Target, a YggS family pyridoxal phosphate-dependent enzyme from Neisseria gonorrhoeae: GQRDCGENYIQEWYGKTEELADLTDIVWHVIGDVQSNKTKFVAERAHWVHTVCRLKTAVRLSRQRRSLMPPLQVCVEVNIAGEAAKHGVAPEEAVALAVEVAKLPNLVVRGLMCVAKANSSETELKTQFQTMQKLLADLNAAGVKADVLSMGMSDDMPAAIECGATHVRIGSAIFGKRG

Starting binder, a 67-residue minibinder: MSRREARRYLAQLALLMLLNEESGDEGEPVQVAAPVDDPEAIQELAEEMDSMTREDAREVVREARRQ

A model of the two together, with the target as the first chain:
């Protein structure tokens, strides 16, 4: 599972892709941080990576993605609230990074991803997600044909959908109990 | 997302949670990124995941493997 960029996350994920290899219709999305020394595991098995926030990571993924495979679908992660301890590129730098990533072979920049600030009000959520909408529009104006906003999970999902999310994150950590 | 696609995501999540339990990683979150082309289907998937018991997960996986 995901621990704040824990050392084993990608390796555990990679092992699960091996255990589930007989389910060939799974589309594997990497939604957690990709440490630079783990990019080869991602390049071998992922269909999507939502968490690119440095050009160096994208360059490694590009080199490690075999040209005979379908291109890796990439979102640039934006630190939408400016929280220093959070992942993602600053909003004012997101388009420039995405333009550079789009030049790399074996990757396709599909758009942008964010995680909204915890405990945001309805108004704060909409401001964050509307900023993402503008960044996607700016990316297209800069010449990268991108159509994905990966944003919204749990309580903020309705606001994200209202603001144009194309992909939401759904998951759980524990099984429910019978009531 | 079609209802059939929603069932595939549910099966994937269910199986990942069961694998975490078998490996001693119970409680670690699993996630999928699901396209939003039918908001009602997305809401139903999220609600089903929120209430899914272990027994439910086993049934979802059995159903998916029969297909």
């Amino acid at each position: 599972g995901q621990r704040d960029c824990g050392e084993n996350y990608i390796q555990e994920w990679y092992g699960k892709t091996e255990e589930l290899a007989d389910l060939t219709d799974i589309v594997w999305h990497v939604i957690g941080d990709v440490q630079s020394n783990k990019t080869k595991f991602v390049a071998e098995r992922a269909h999507w990576v939502h968490t690119v926030c440095r050009l160096k990571t994208a360059v490694r993924l590009s080199r490690q993605r075999r040209s005979l495979m379908p291109p890796l679908q990439v979102c640039v992660e934006v630190n939408i609230a400016g929280e220093a301890a959070k992942h993602g590129v600053a909003p004012e730098e997101a388009v420039a990074l995405a333009v550079e990533v789009a030049k790399l072979p074996n990757l396709v920049v599909r758009g942008l991803m964010c995680v909204a600030k915890a405990n945001s009000s309805e108004t704060e959520l909409k401001t964050q997600f509307q900023t993402m909408q503008k960044l996607l529009a700016d990316l297209n104006a800069a010449g990268v044909k991108a159509d994905v906003l990966s944003m919204g999970m749990s309580d903020d999902m309705p606001a994200a959908i209202e603001c144009g999310a194309t992909h939401v994150r759904i998951g759980s950590a524990i099984f429910g109990k019978r009531g | 997302m079609s209802r059939r696609e929603a069932r595939r995501y549910l099966a994937q999540l269910a199986l990942l949670m069961l694998l975490n339990e078998e490996s001693g990683d119970e409680g670690e979150p699993v996630q999928v990124a699901a396209p939003v082309d039918d908001p009602e289907a997305i809401q139903e998937l999220a609600e089903e995941m929120d209430s899914m018991t272990r027994e439910d997960a086993r049934e979802v996986v059995r159903e998916a493997r029969r297909q």

The site combines a helical face of the target (Y9 to L20), its D25 to I31 stretch, and its H167 to I170 strand with the following loop. The binder lays its first helix across the site, pairs a short strand with the target's, and adds contacts from two more helices. All structures and binding effects here are computed, not measured. Each candidate is built on, and compared with, the best design so far, called the template.

Candidate 1 is E28->W + P29->K, in a binder loop where both residues only graze target S172 and A173. Applied to this binder, the pair is predicted to be detrimental to binding. W28 reaches target Y9 and K29 meets target S172, but the pose shifts and binder R8 loses its salt bridge to target D25. The new contacts may not repay that rearrangement.

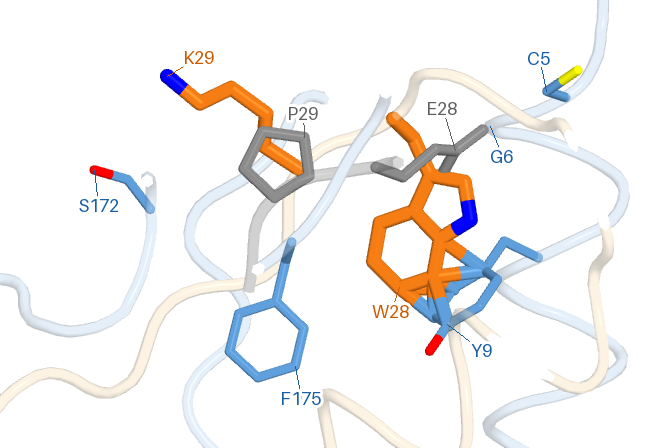
E28->W + P29->K near target Y9, S172 and F175, with old side chains gray (overlaid on the new pose), new ones orange and target residues blue. The close-ups each come from a single predicted structure, whose polar contacts are dashed; the description keeps to bonds found in a majority of the models.

Candidate 2 is E21->A + A34->G + A46->M. E21 in the first helix rests on target F175, strand residue A34 pairs with the target V168 backbone, and A46 in the second helix skims target M157 and I170. A quick pass suggests weaker predicted binding. M46 gains target M157 and G34 keeps the pairing, but A21 lets go of F175. That loss, or a strand loosened by glycine, could be responsible.

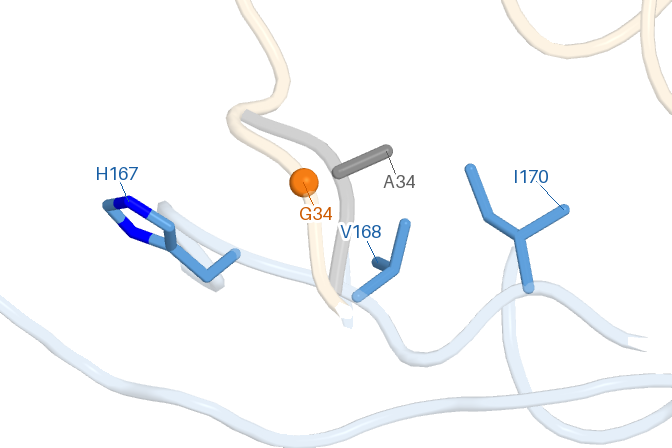
A34->G beside target H167, V168 and I170.

Candidate 3 is V36->T, just past the binder strand. V36 sits against target I161, T166, H167 and V168, with a backbone hydrogen bond to T166. The takeaway is that predicted binding improves. T36 keeps those contacts and adds hydrogen bonds to the target backbone at A165 and T166. Threonine has valine's branched shape plus a hydroxyl, which probably satisfies this exposed backbone. The pose also shifts, and binder E22 forms a salt bridge with target K16. T36 enters the template.

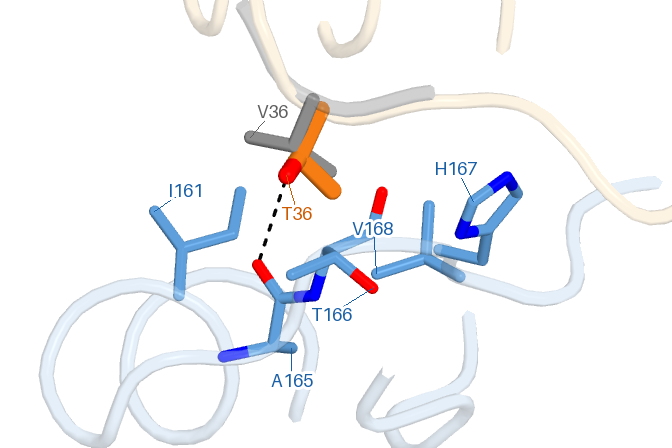
V36->T with target I161, A165, T166, H167 and V168.

Candidate 4 is L19->Y + A33->Q. L19 in the first helix nestles among target Y9, E12, W13 and K16, and strand residue A33 touches target H29. Together, the mutations are predicted to be strongly detrimental. Q33 adds target H50 and R169 and hydrogen-bonds to target S150. Y19, however, contacts only target K16 and E19, the pose shifts, and the salt bridge from binder E22 breaks. The ring may not fit leucine's niche, though either mutation could be at fault.

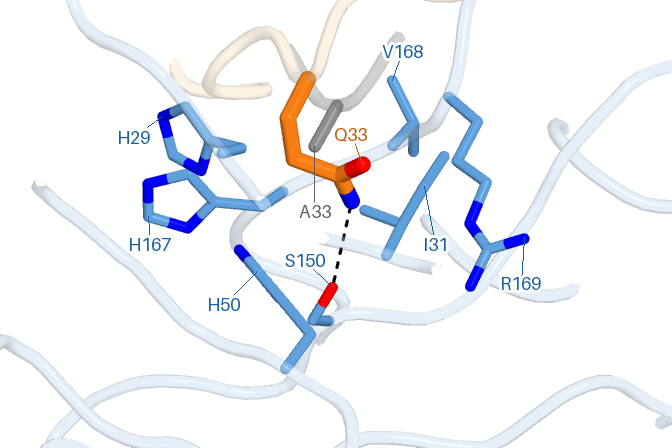
A33->Q among target H29, H50, S150 and R169.

Candidate 5 is Q12->R + N20->K + S23->A, all in the first helix. Q12 lies on target I26 and W28 and hydrogen-bonds to the target V27 backbone; N20 and S23 brush target Y9 and E12, respectively. On a quick pass, the set seems to hurt predicted binding. R12 retains its predecessor's contacts and adds target H29, K20 meets target Y9 and I174, and A23 stays marginal. Binder Q31 and A46 lose contact with target I170, but the cause is unclear.

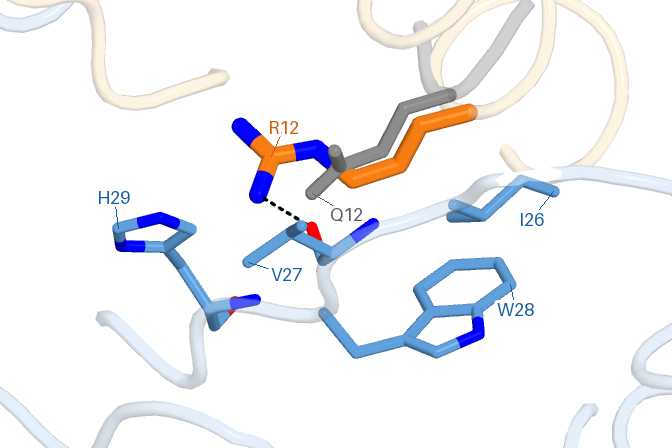
Q12->R against target I26, V27, W28 and H29.

Candidate 6 is G27->I + A34->W. Loop residue G27 hardly reaches target I174 and F175, while A34 pairs with target V168 and touches target I170. Here the takeaway is a sharp drop in predicted binding. I27 meets target A173, and W34 keeps the alanine's contacts, but binder L45 loses I170. Tryptophan may crowd the strand, or the loop may need glycine's flexibility.

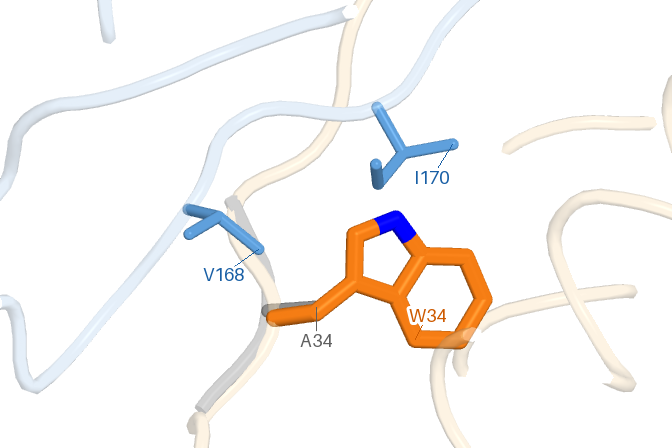
A34->W beside target V168 and I170.

Candidate 7 is N20->K + A34->V. Again, N20 brushes target Y9, and A34 contacts target V168 and I170. In this binder, the pair is predicted to benefit binding. K20 hydrogen-bonds to the target A173 backbone, V34 preserves the strand contacts, and binder M17 and L18 gain contacts along the target's S172 to F175 loop. Valine favors strands and may steady this one without crowding it. K20 also appeared in unfavorable candidate 5, so its own contribution is uncertain. Both mutations join the template.

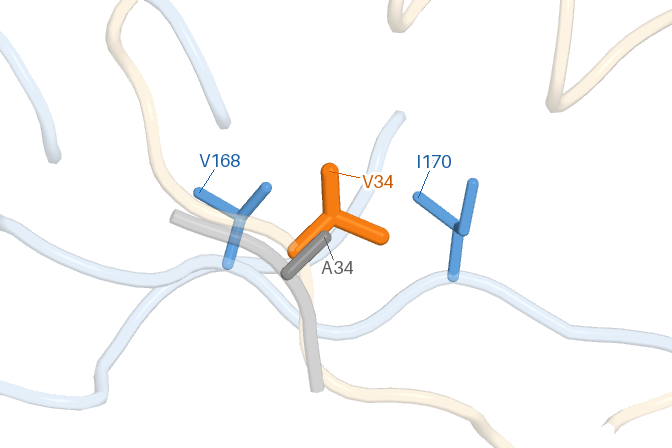
A34->V beside target V168 and I170.

Candidate 8 is R8->E + Q31->P + R54->L. R8 in the first helix forms a salt bridge with target D25, Q31 just before the strand touches target R169 and I170, and R54 in the third helix leans on target F175. A quick pass points to weaker modelled binding. P31 contacts target I31, M153 and R169, but E8 puts a negative charge beside D25, and L54 has no lasting contact. Repulsion and reduced cover of F175 are both plausible costs.

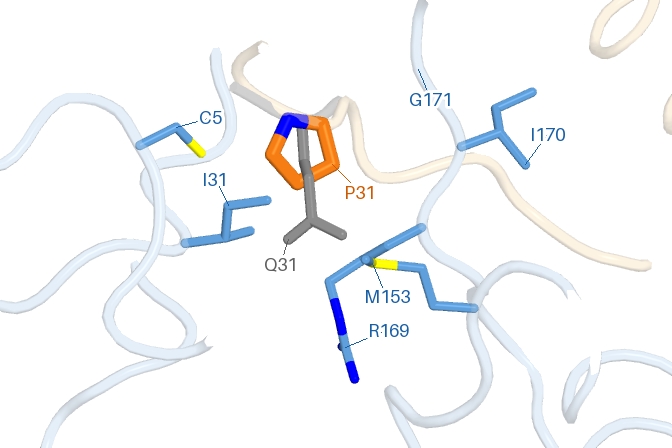
Q31->P near target I31, M153, R169 and I170.

Candidate 9 is V34->Y + I42->M. V34 contacts target V168 and I170, and I42 in the second helix fills the hydrophobic patch of target M157, V168 and I170. The upshot is that predicted binding deteriorates greatly. Y34 keeps the strand pairing, but M42 only skims the patch. As with W34, a large ring may obstruct neighboring packing, although methionine could simply fit less well.

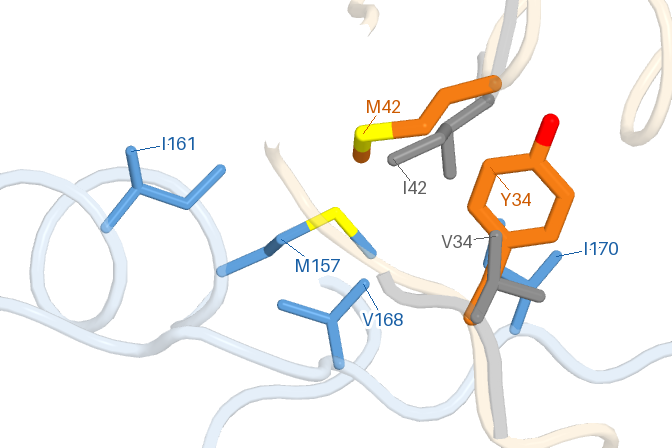
V34->Y + I42->M over target M157, I161, V168 and I170.

Candidate 10 is L19->F + E28->S + D56->T. L19 occupies its niche by target Y9, E12, W13 and K16, E28 touches target Q2, and D56 in the third helix has no stable partner. Applied to the template, the set is predicted to be detrimental. S28 nearly loses Q2, and T56 remains unengaged. F19 moves to target K16 and L20, leaving Y9 and W13 as tyrosine did, which again suggests a poor fit for rings.

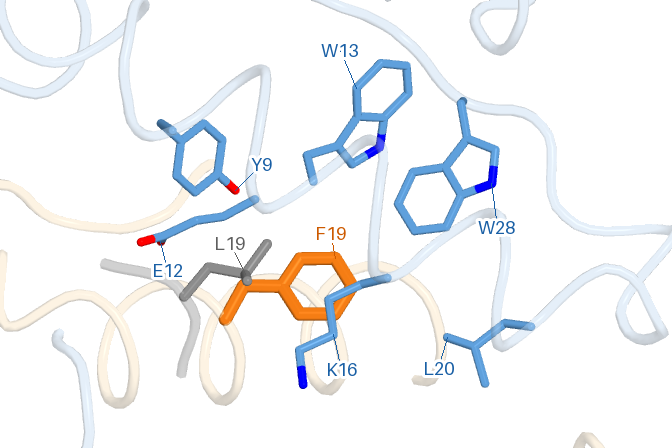
L19->F among target Y9, E12, W13, K16 and L20.

Candidate 11 is L13->H + D25->R + A33->V. L13 in the first helix touches target G171, loop residue D25 grazes target C5, and A33 touches target H29. On a quick pass, these seem to help predicted binding. H13 adds a hydrogen bond to the target S172 backbone, R25 lies against target Y9, and V33 spreads across target H29, I31, H50, H167 and R169. Fuller packing and the new hydrogen bond probably help, but no single mutation can be credited. All three are carried forward.

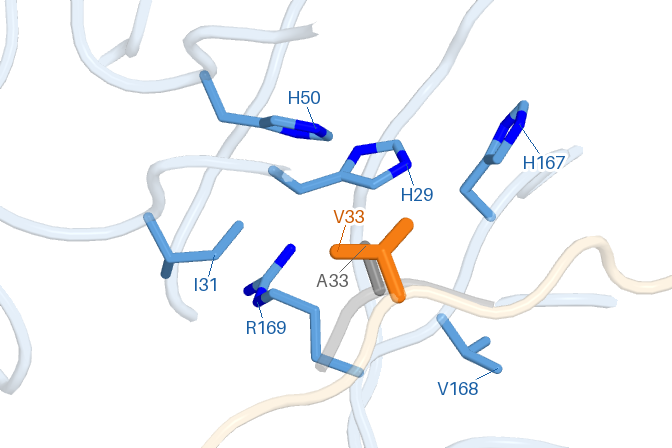
A33->V among target H29, I31, H50, H167 and R169.

Candidate 12 is Q31->L + D50->Q. Q31 now touches target I31 and hydrogen-bonds to target R169, while D50 in the second helix hydrogen-bonds to target S172. The takeaway is that predicted binding holds steady. L31 gives up its hydrogen bond but adds target M153, and Q50 bonds to the target G171 backbone instead. The exchanges seem to balance, and the template is unchanged.

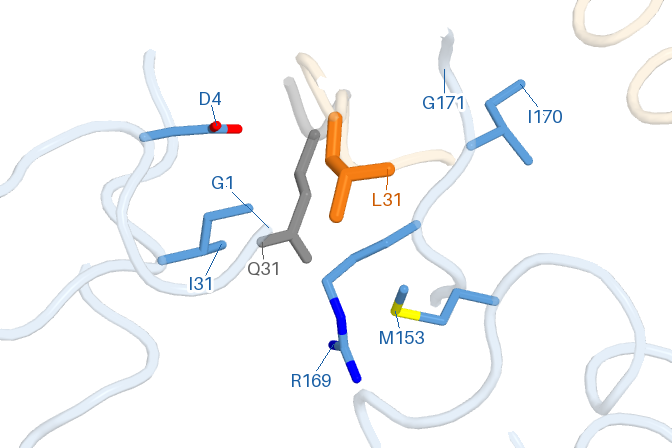
Q31->L with target I31, M153 and R169.

Candidate 13 is Q31->L alone, replacing the same contacts with target I31 and R169. The mutation is predicted to be neutral for binding. L31 sits on target I31 and M153, so hydrophobic contact apparently compensates for the lost hydrogen bond. The template keeps Q31.

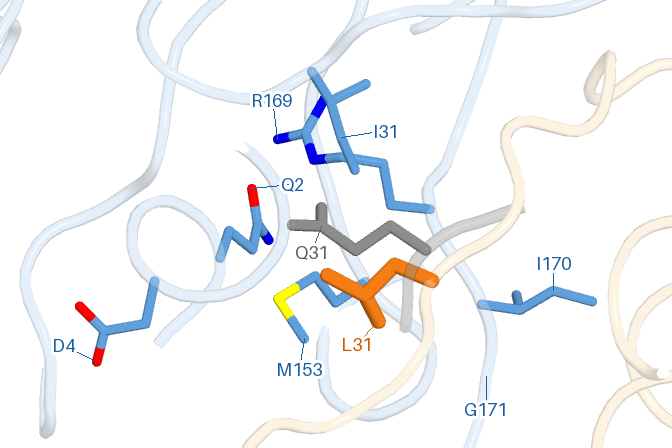
Q31->L near target I31, M153, R169 and I170.

Candidate 14 is L19->V + Q31->L. L19 rests on target Y9, E12 and W13, and Q31 on target I31 and R169. A quick pass indicates reduced predicted binding. L31 behaves as before, while V19 touches target Y9, E12 and K16 but misses W13. Since Q31->L alone is neutral, valine is the likely cause. Every replacement for L19 loses W13, which suggests that leucine's shape matters.

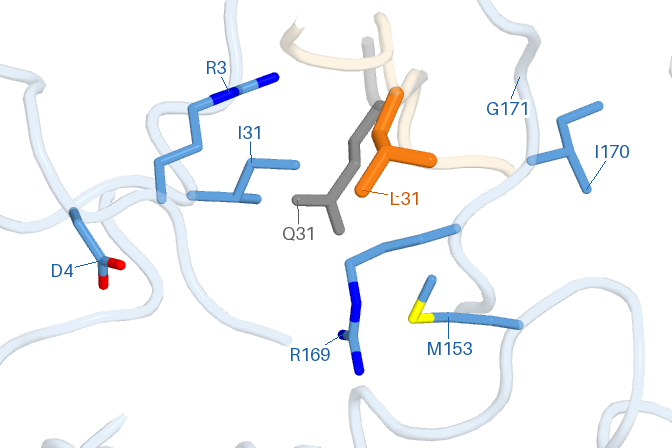
Q31->L alongside target I31, M153, R169 and G171.

Candidate 15 is V30->P + A46->Q. Loop residue V30 makes a backbone hydrogen bond with target S172, and A46 touches target I170. The takeaway is little change in predicted binding. P30, which has no backbone NH, loses that bond, while Q46 hydrogen-bonds to target S154 and the target G171 backbone. Gain may offset loss, and neither mutation is kept.

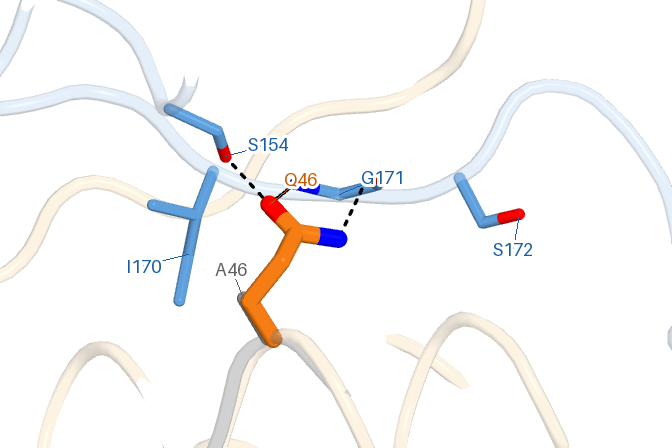
A46->Q near target S154, I170, G171 and S172.

The best design is candidate 11, which carries L13->H + N20->K + D25->R + A33->V + A34->V + V36->T. Its interface is confidently modelled, and it is predicted to bind far better than the start.

Final binder: MSRREARRYLAQHALLMLLKEESGREGEPVQVVVPTDDPEAIQELAEEMDSMTREDAREVVREARRQ

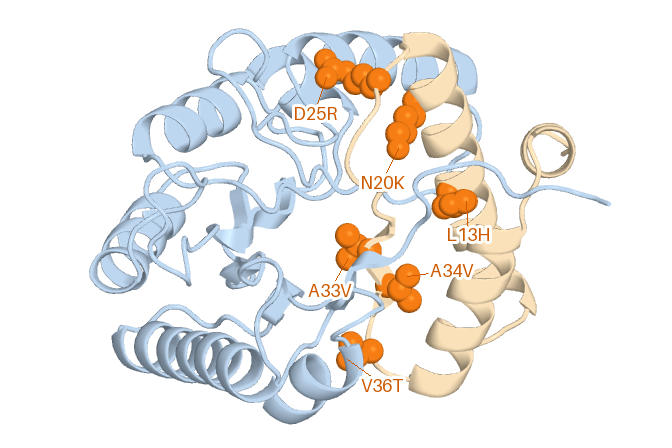
The final complex, with the target pale blue, the binder pale orange and side chains that differ from the start as orange spheres.

For this target, the predictions favor a binder strand paired with target V168 and I170, with compact valines at binder positions 33 and 34. They favor threonine at 36, which both packs and hydrogen-bonds to the target backbone; this is the one gain traced to a single mutation. The best model also keeps binder I42 on the target's M157, V168 and I170 patch, L19 against target W13, and R8 near target D25. Binder M17, L18, E21 and R54 cover target F175, while the hydrogen-bond donors H13 and K20 reach the backbone of target S172 and A173. Binder position 31 accepts glutamine or leucine.

The predictions argue against aromatic rings or valine at binder position 19, large rings or glycine at 34, and a negative charge facing target D25, though these lessons come from combined mutations.